# Designing a minibinder for a bacteriocin immunity protein

The binder covered a surface of the Latilactobacillus curvatus bacteriocin immunity protein that combines a helical face, part hydrophobic and part polar, with an aromatic N-terminal loop.

Target: MKWYAGGQERGHQAITMIKALLSDLKQDDQMAPLQSVLRSYQAEFEAQTTAVPLILSRMNIAIANVIQKEGLHLSASQQAKLKEMTALSTIRYGY

Starting binder: MEYFEGLELLSPEEVKRKVKEAKSGEISSEEEAAIIINSAADLAEKGEISKDDFSEDEIRFLIRARNEWQRYSQRILDEVLEENNQ

The predicted pose of the binder on its target:
Amino acid sequence: MKWYAGGQERGHQAITMIKALLSDLKQDDQMAPLQSVLRSYQAEFEAQTTAVPLILSRMNIAIANVIQKEGLHLSASQQAKLKEMTALSTIRYGY
Amino acid sequence: MEYFEGLELLSPEEVKRKVKEAKSGEISSEEEAAIIINSAADLAEKGEISKDDFSEDEIRFLIRARNEWQRYSQRILDEVLEENNQ
Repeated sequence: MKWYAGGQERGHQAITMIKALLSDLKQDDQMAPLQSVLRSYQAEFEAQTTAVPLILSRMNIAIANVIQKEGLHLSASQQAKLKEMTALSTIRYGY
Repeated sequence: MEYFEGLELLSPEEVKRKVKEAKSGEISSEEEAAIIINSAADLAEKGEISKDDFSEDEIRFLIRARNEWQRYSQRILDEVLEENNQ
């Protein structure tokens, strides 16, 4: 476990949530740019080359950028999954 | 708008200096905080800096700053989602 970065358990949770979101998005060609971002970050989590809190924060920013740039409109279900995933970026001490 | 993508990361010596400066004062901008925090995390992961390079107070600062940066990144996404669902 890294003294500053840590969070490998959160990395596994993030991968699971990314896969669920990608499955939800696969039927929507408008979401291809978001799918691309999610697959890129999934690969980074799987590679375990960078600290998980850093990956989570960058992913939140990258997702925000693509949604804004492409004008994406997510369904309520997709928004809920995305918000659940972004909550992983909150460190919860004592867990 | 592009939030904080492409950050230019600092060397181990630069991180140590900036953490010492930031601990004694305030971080001047969210961009500077992001650069410091992302640099420290990356270098610690690579083993180029270690816990022994910092005082206890500096470690506590780094942990608090990382948590602030994470909350800020989440807030950015929440705002974009709210804007795009109107």

Initially, the binder's helix 3 lay along target S57, I61, A64 and T86, while helix 2, the following loop and the start of helix 3 gathered around target W3 and Y4. All structures and binding effects here were computed, not measured. Changes and unlabelled residues belong to the binder.

1. K51E with I63Y was predicted to bind more tightly than the start and became the current lead. On helix 3, I63 had only grazed the target, whereas tyrosine lay against target K2 and W3 and hydrogen-bonded to the latter's backbone. Loop residue 51 moved from target W3 to target K2, whose positive charge may suit glutamate. Either change could explain the gain.

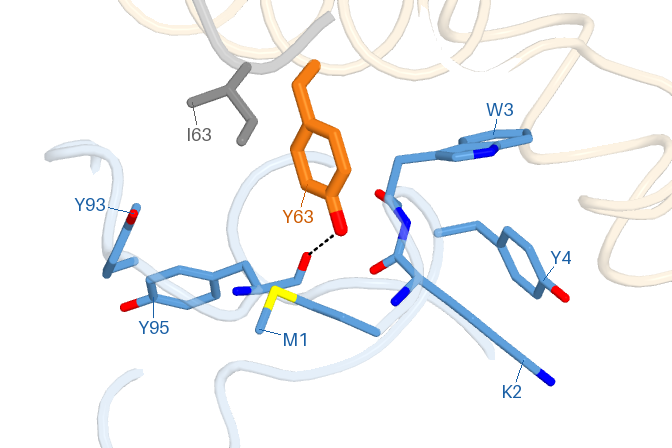
I63Y near target K2, W3 and Y4, with the old side chain gray, the new one orange and target residues blue. Each close-up shows one of several predicted models, with close polar atoms joined by dashes; the text goes by what most predictions agree on, which may be fewer bonds.

2. I59W with S73T, both on helix 3, came out behind in the prediction. Tryptophan made fuller contact with target W3. Threonine kept target I61 but lost serine's contact with target S57 and hydrogen bond to target N60, suggesting that a branched side chain fitted less well.

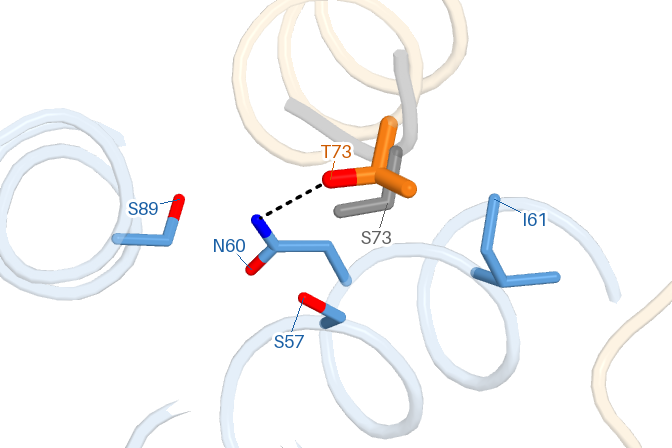
S73T beside target S57, N60 and I61.

3. I37A with R66F was predicted to bind more weakly. Alanine on helix 2 no longer reached target W3 and L54. On helix 3, phenylalanine met target P53 and Y93, but its ring could not replace arginine's hydrogen bond to the target W3 backbone.

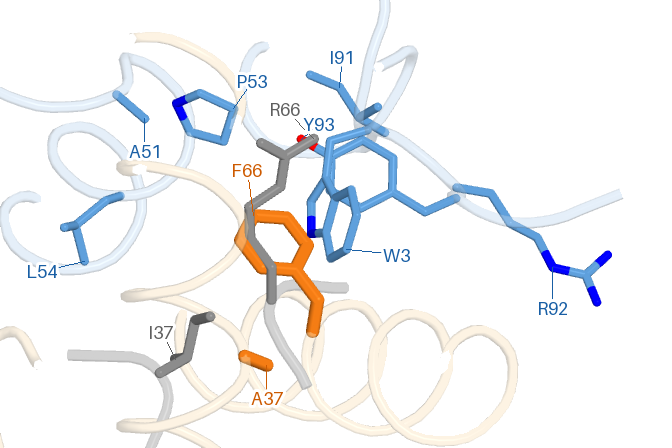
R66F and I37A with target W3, P53, L54 and Y93.

4. Y63E with W69S fell far behind in the prediction. Glutamate still touched target W3 but lost the backbone hydrogen bond and target K2. Serine, midway along helix 3, hydrogen-bonded to target S57 where tryptophan had covered target S57 and I61. Removing both rings probably left less surface buried.

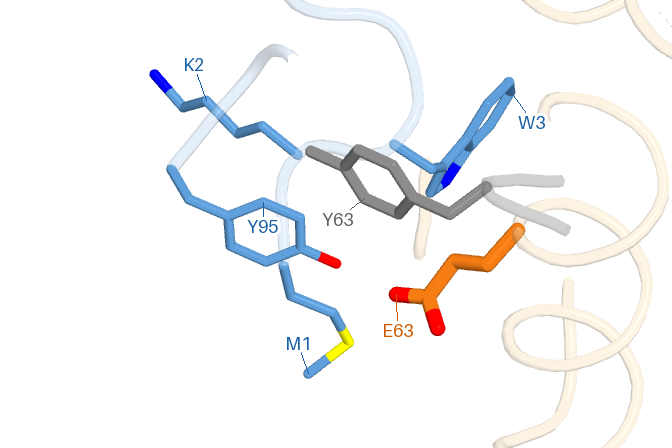
Y63E beside target M1, K2 and W3.

5. I37F with V80Q was predicted to be very damaging. Phenylalanine kept isoleucine's partners, target W3 and L54, though nearby contacts shifted. Late in helix 3, glutamine retained target A64 and Q68 but lost target I67, a hydrophobic partner plausibly better matched by valine.

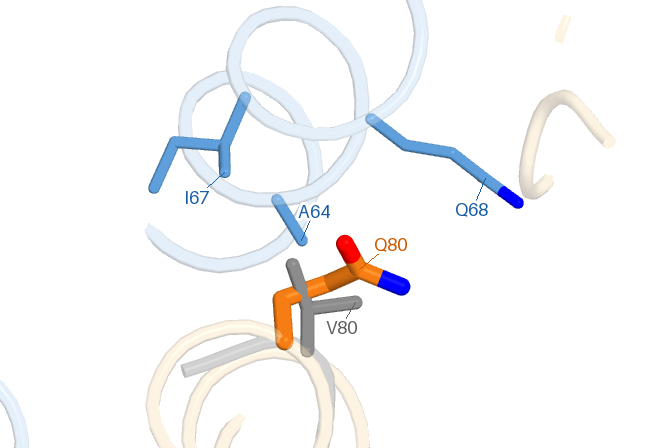
V80Q with target A64, I67 and Q68.

6. L77I with V80I, both on helix 3, gave weaker predicted binding. Residue 77 kept target N60, I63 and A64 and added target T86, while residue 80 kept its partners. These contacts did not explain the decline, although some packing was lost elsewhere.

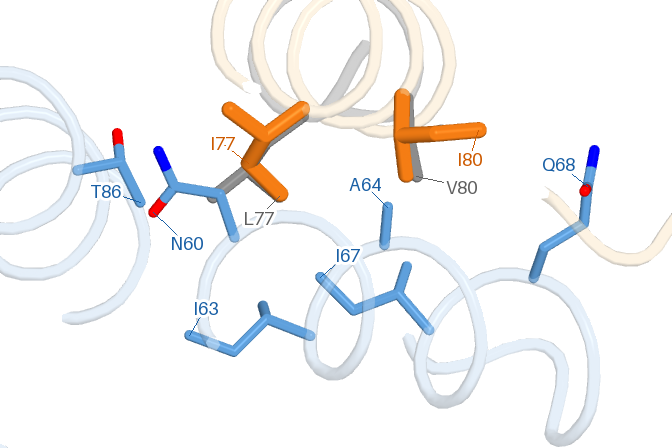
L77I and V80I among target N60, I63, A64 and I67.

7. E45L with W69Y came out ahead in the prediction, and both entered the current lead. On helix 2, leucine traded glutamate's hydrogen bond to target T49 for packing against target Y4 and T50. Tyrosine kept target S57, left target I61 and reached target L54 and R58, hydrogen-bonding to the latter's backbone. Nonpolar cover for target Y4 or the new ring's fit may have helped.

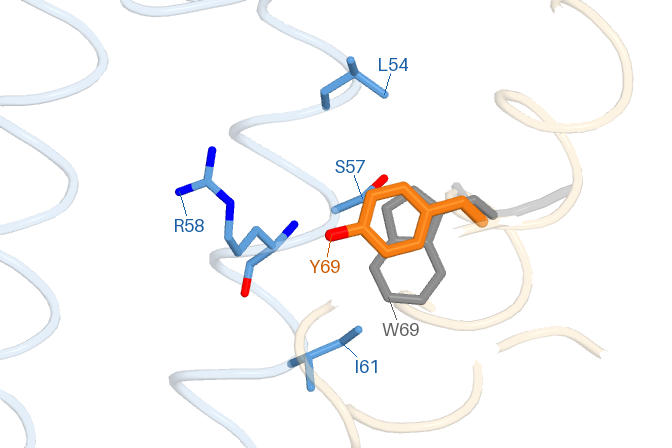
W69Y with target L54, S57, R58 and I61.

8. Y69S with L77F was predicted to bind much more weakly. Serine merely brushed target S57, giving up tyrosine's broad contact. Phenylalanine shifted from target N60 and A64 toward target L82, K83 and T86, perhaps because it was too bulky for leucine's place.

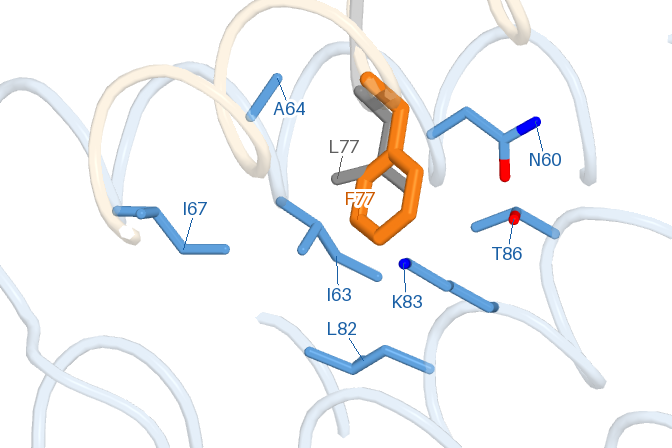
L77F among target N60, I63, A64, L82 and T86.

9. R66E with L81F landed far behind in the prediction. Glutamate formed a salt bridge with target R92 but surrendered arginine's backbone hydrogen bond and packing against target W3, P53 and L54. Late in helix 3, phenylalanine kept target K83 and added target Q79 and L82. The new contacts apparently could not offset the losses.

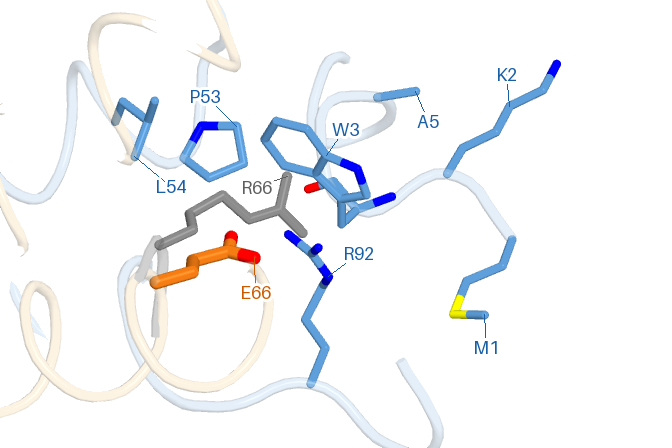
R66E with target W3, P53, L54 and R92.

10. For I37Y with I49S, predicted binding was much weaker. Tyrosine touched target W3 and L54 as isoleucine had, and loop residue 49 lost only a marginal contact with target W3. Elsewhere, R66 lost its backbone hydrogen bond to that tryptophan, so the larger ring may have disturbed its neighbours.

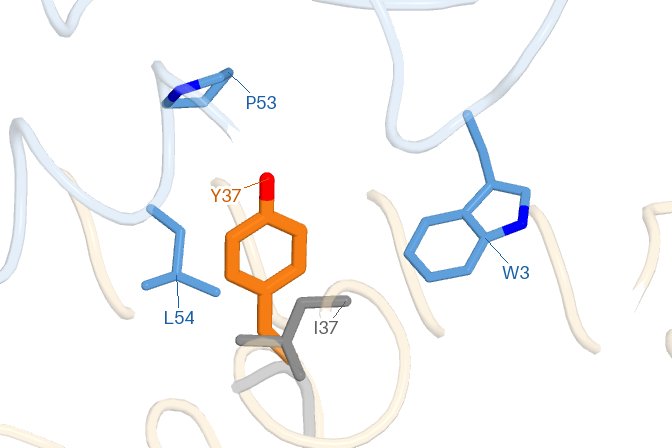
I37Y beside target W3, P53 and L54.

11. M1Q with Q70M was predicted to be advantageous, and both joined the current lead. On helix 3, methionine gave up a hydrogen bond to the target S89 backbone but kept the packing and added target P53 and Y93, rings that suit a flexible nonpolar chain. Residue 1 lost its backbone hydrogen bond to target Q68. Better packing is a plausible explanation, though neither change was tested alone.

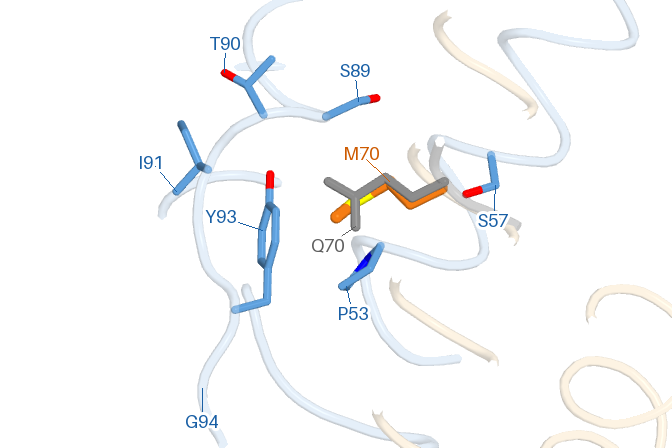
Q70M with target P53, S89 and Y93.

12. I37M with L77T was predicted to be severely damaging. Methionine held target W3 but lost target L54. Threonine hydrogen-bonded to the target N60 backbone yet lost target I63 and A64, probably leaving that hydrophobic patch underfilled.

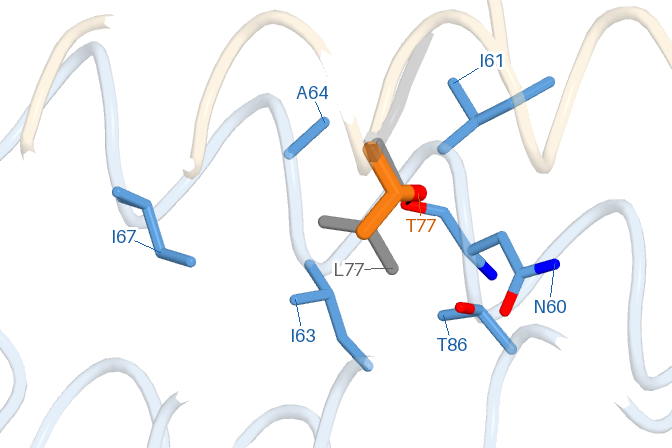
L77T among target N60, I63, A64 and T86.

13. I49V with S50V came out behind in the prediction. Both loop residues had only skimmed target W3, and neither valine made lasting contact. The cost may have been indirect, since A40 lost its backbone hydrogen bond to target W3.

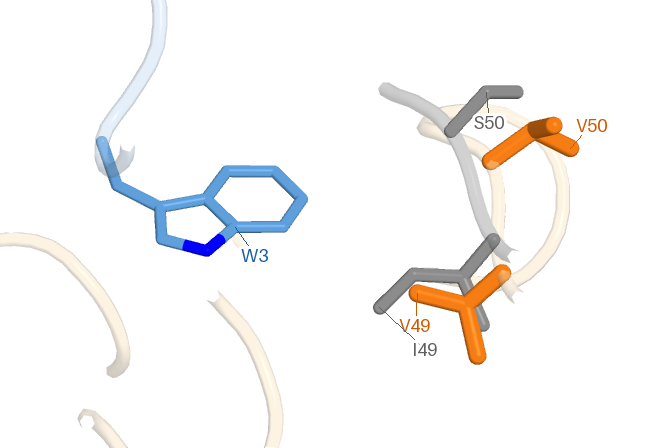
I49V and S50V near target W3.

14. Q74N with I76W, both on helix 3, was predicted to bind far more weakly. The shorter asparagine exchanged glutamine's hold on target T86 for hydrogen bonds to target N60 and S89. Tryptophan spread over target I61, A64 and Q68 and hydrogen-bonded to target N65, where isoleucine had made little contact. These richer contacts left the drop unexplained, although Y3 lost target N65 and M70 lost target Y93.

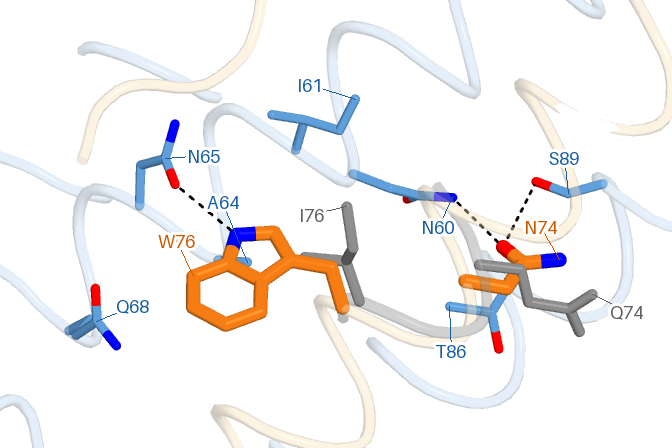
Q74N and I76W with target N60, I61, N65, T86 and S89.

15. N38Y with A40L, both on helix 2, trailed far behind in the prediction. Tyrosine, unlike asparagine, settled against target R58 and I61. Residue 40 still touched target W3 but lost its backbone hydrogen bond, and I37 and A44 lost that tryptophan. The added bulk may have displaced the helix.

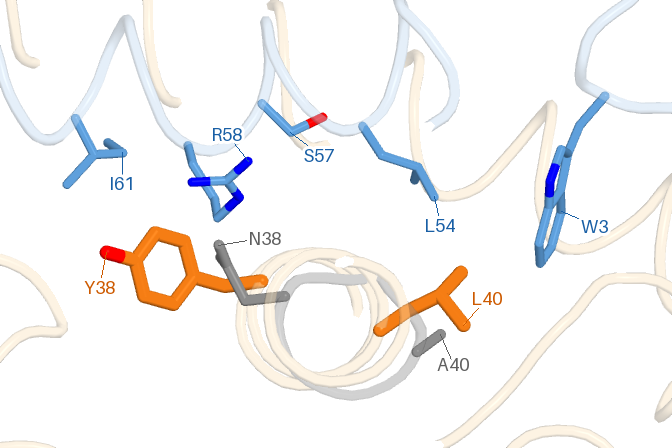
A40L and N38Y near target W3, R58 and I61, with the old binder laid onto the new pose.

16. L77D with N85F was predicted to be highly damaging. Leucine had rested on target N60, I63, A64 and T86, and N85, at the end of helix 3, had hydrogen-bonded to target Q79. The variant could not be placed reliably, so its contacts were unknown. The cost of burying aspartate's charge is one possible cause.

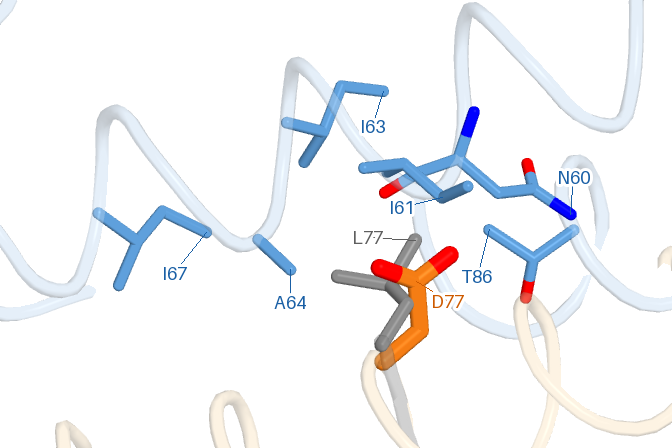
L77D with target N60, I63, A64 and T86.

17. F4V with Y63P was predicted to bind much more weakly. In the binder's opening loop, valine scarcely reached phenylalanine's partner, target I61. Proline kept target W3 and Y95 but lost tyrosine's hydrogen bonds to the backbone of target M1, K2 and W3, and may also have distorted helix 3.

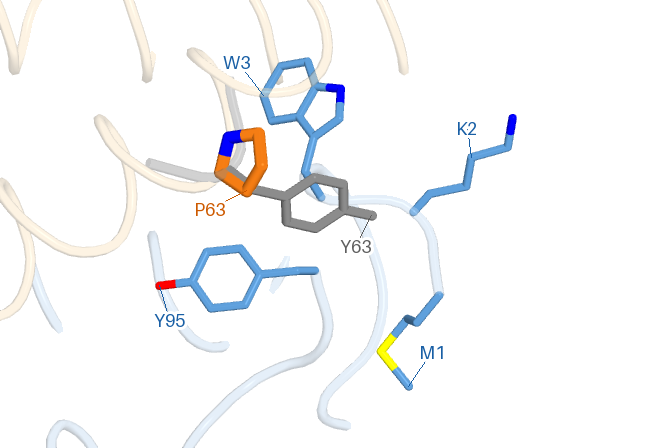
Y63P beside target M1, K2, W3 and Y95.

The best design was the lead from trial 11, carrying M1Q, E45L, K51E, I63Y, W69Y and Q70M. It came out far ahead of the start in the prediction, with a confidently modelled interface.

Final binder: QEYFEGLELLSPEEVKRKVKEAKSGEISSEEEAAIIINSAADLALKGEISEDDFSEDEIRFLYRARNEYMRYSQRILDEVLEENNQ

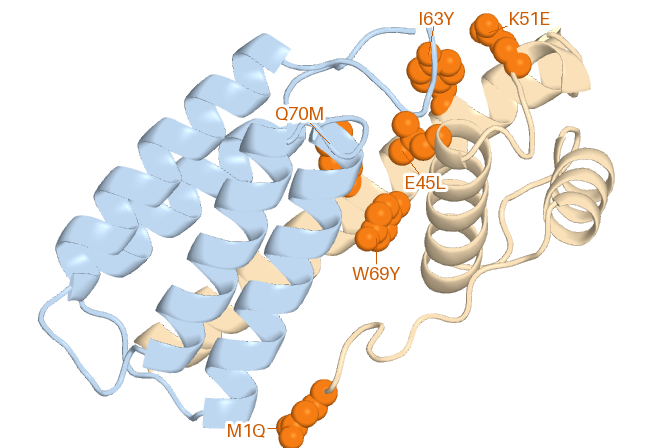
The final complex, with the target pale blue, the binder pale orange and side chains that differ from the start as orange spheres.

Because changes came in pairs, the preferences of single positions remain inferences. Around target W3, Y4 and L54, the predictions favored tyrosine at 63 and arginine at 66, which both pack and bond to the target backbone, alongside aliphatic I37 and L45 and a small A40. Along the helical face they favored tyrosine at 69, nonpolar methionine at 70, hydrogen-bonding S73 and Q74, and L77 and V80 against target I63, A64 and I67.

The predictions went against designs that removed the rings at 63 or 69, replaced I37, R66 or L77, or added bulk at 38, 40 or 76. Overall, they favored closely fitted hydrophobic side chains and hydrogen bonds to the target's N-terminal backbone over simply adding contacts.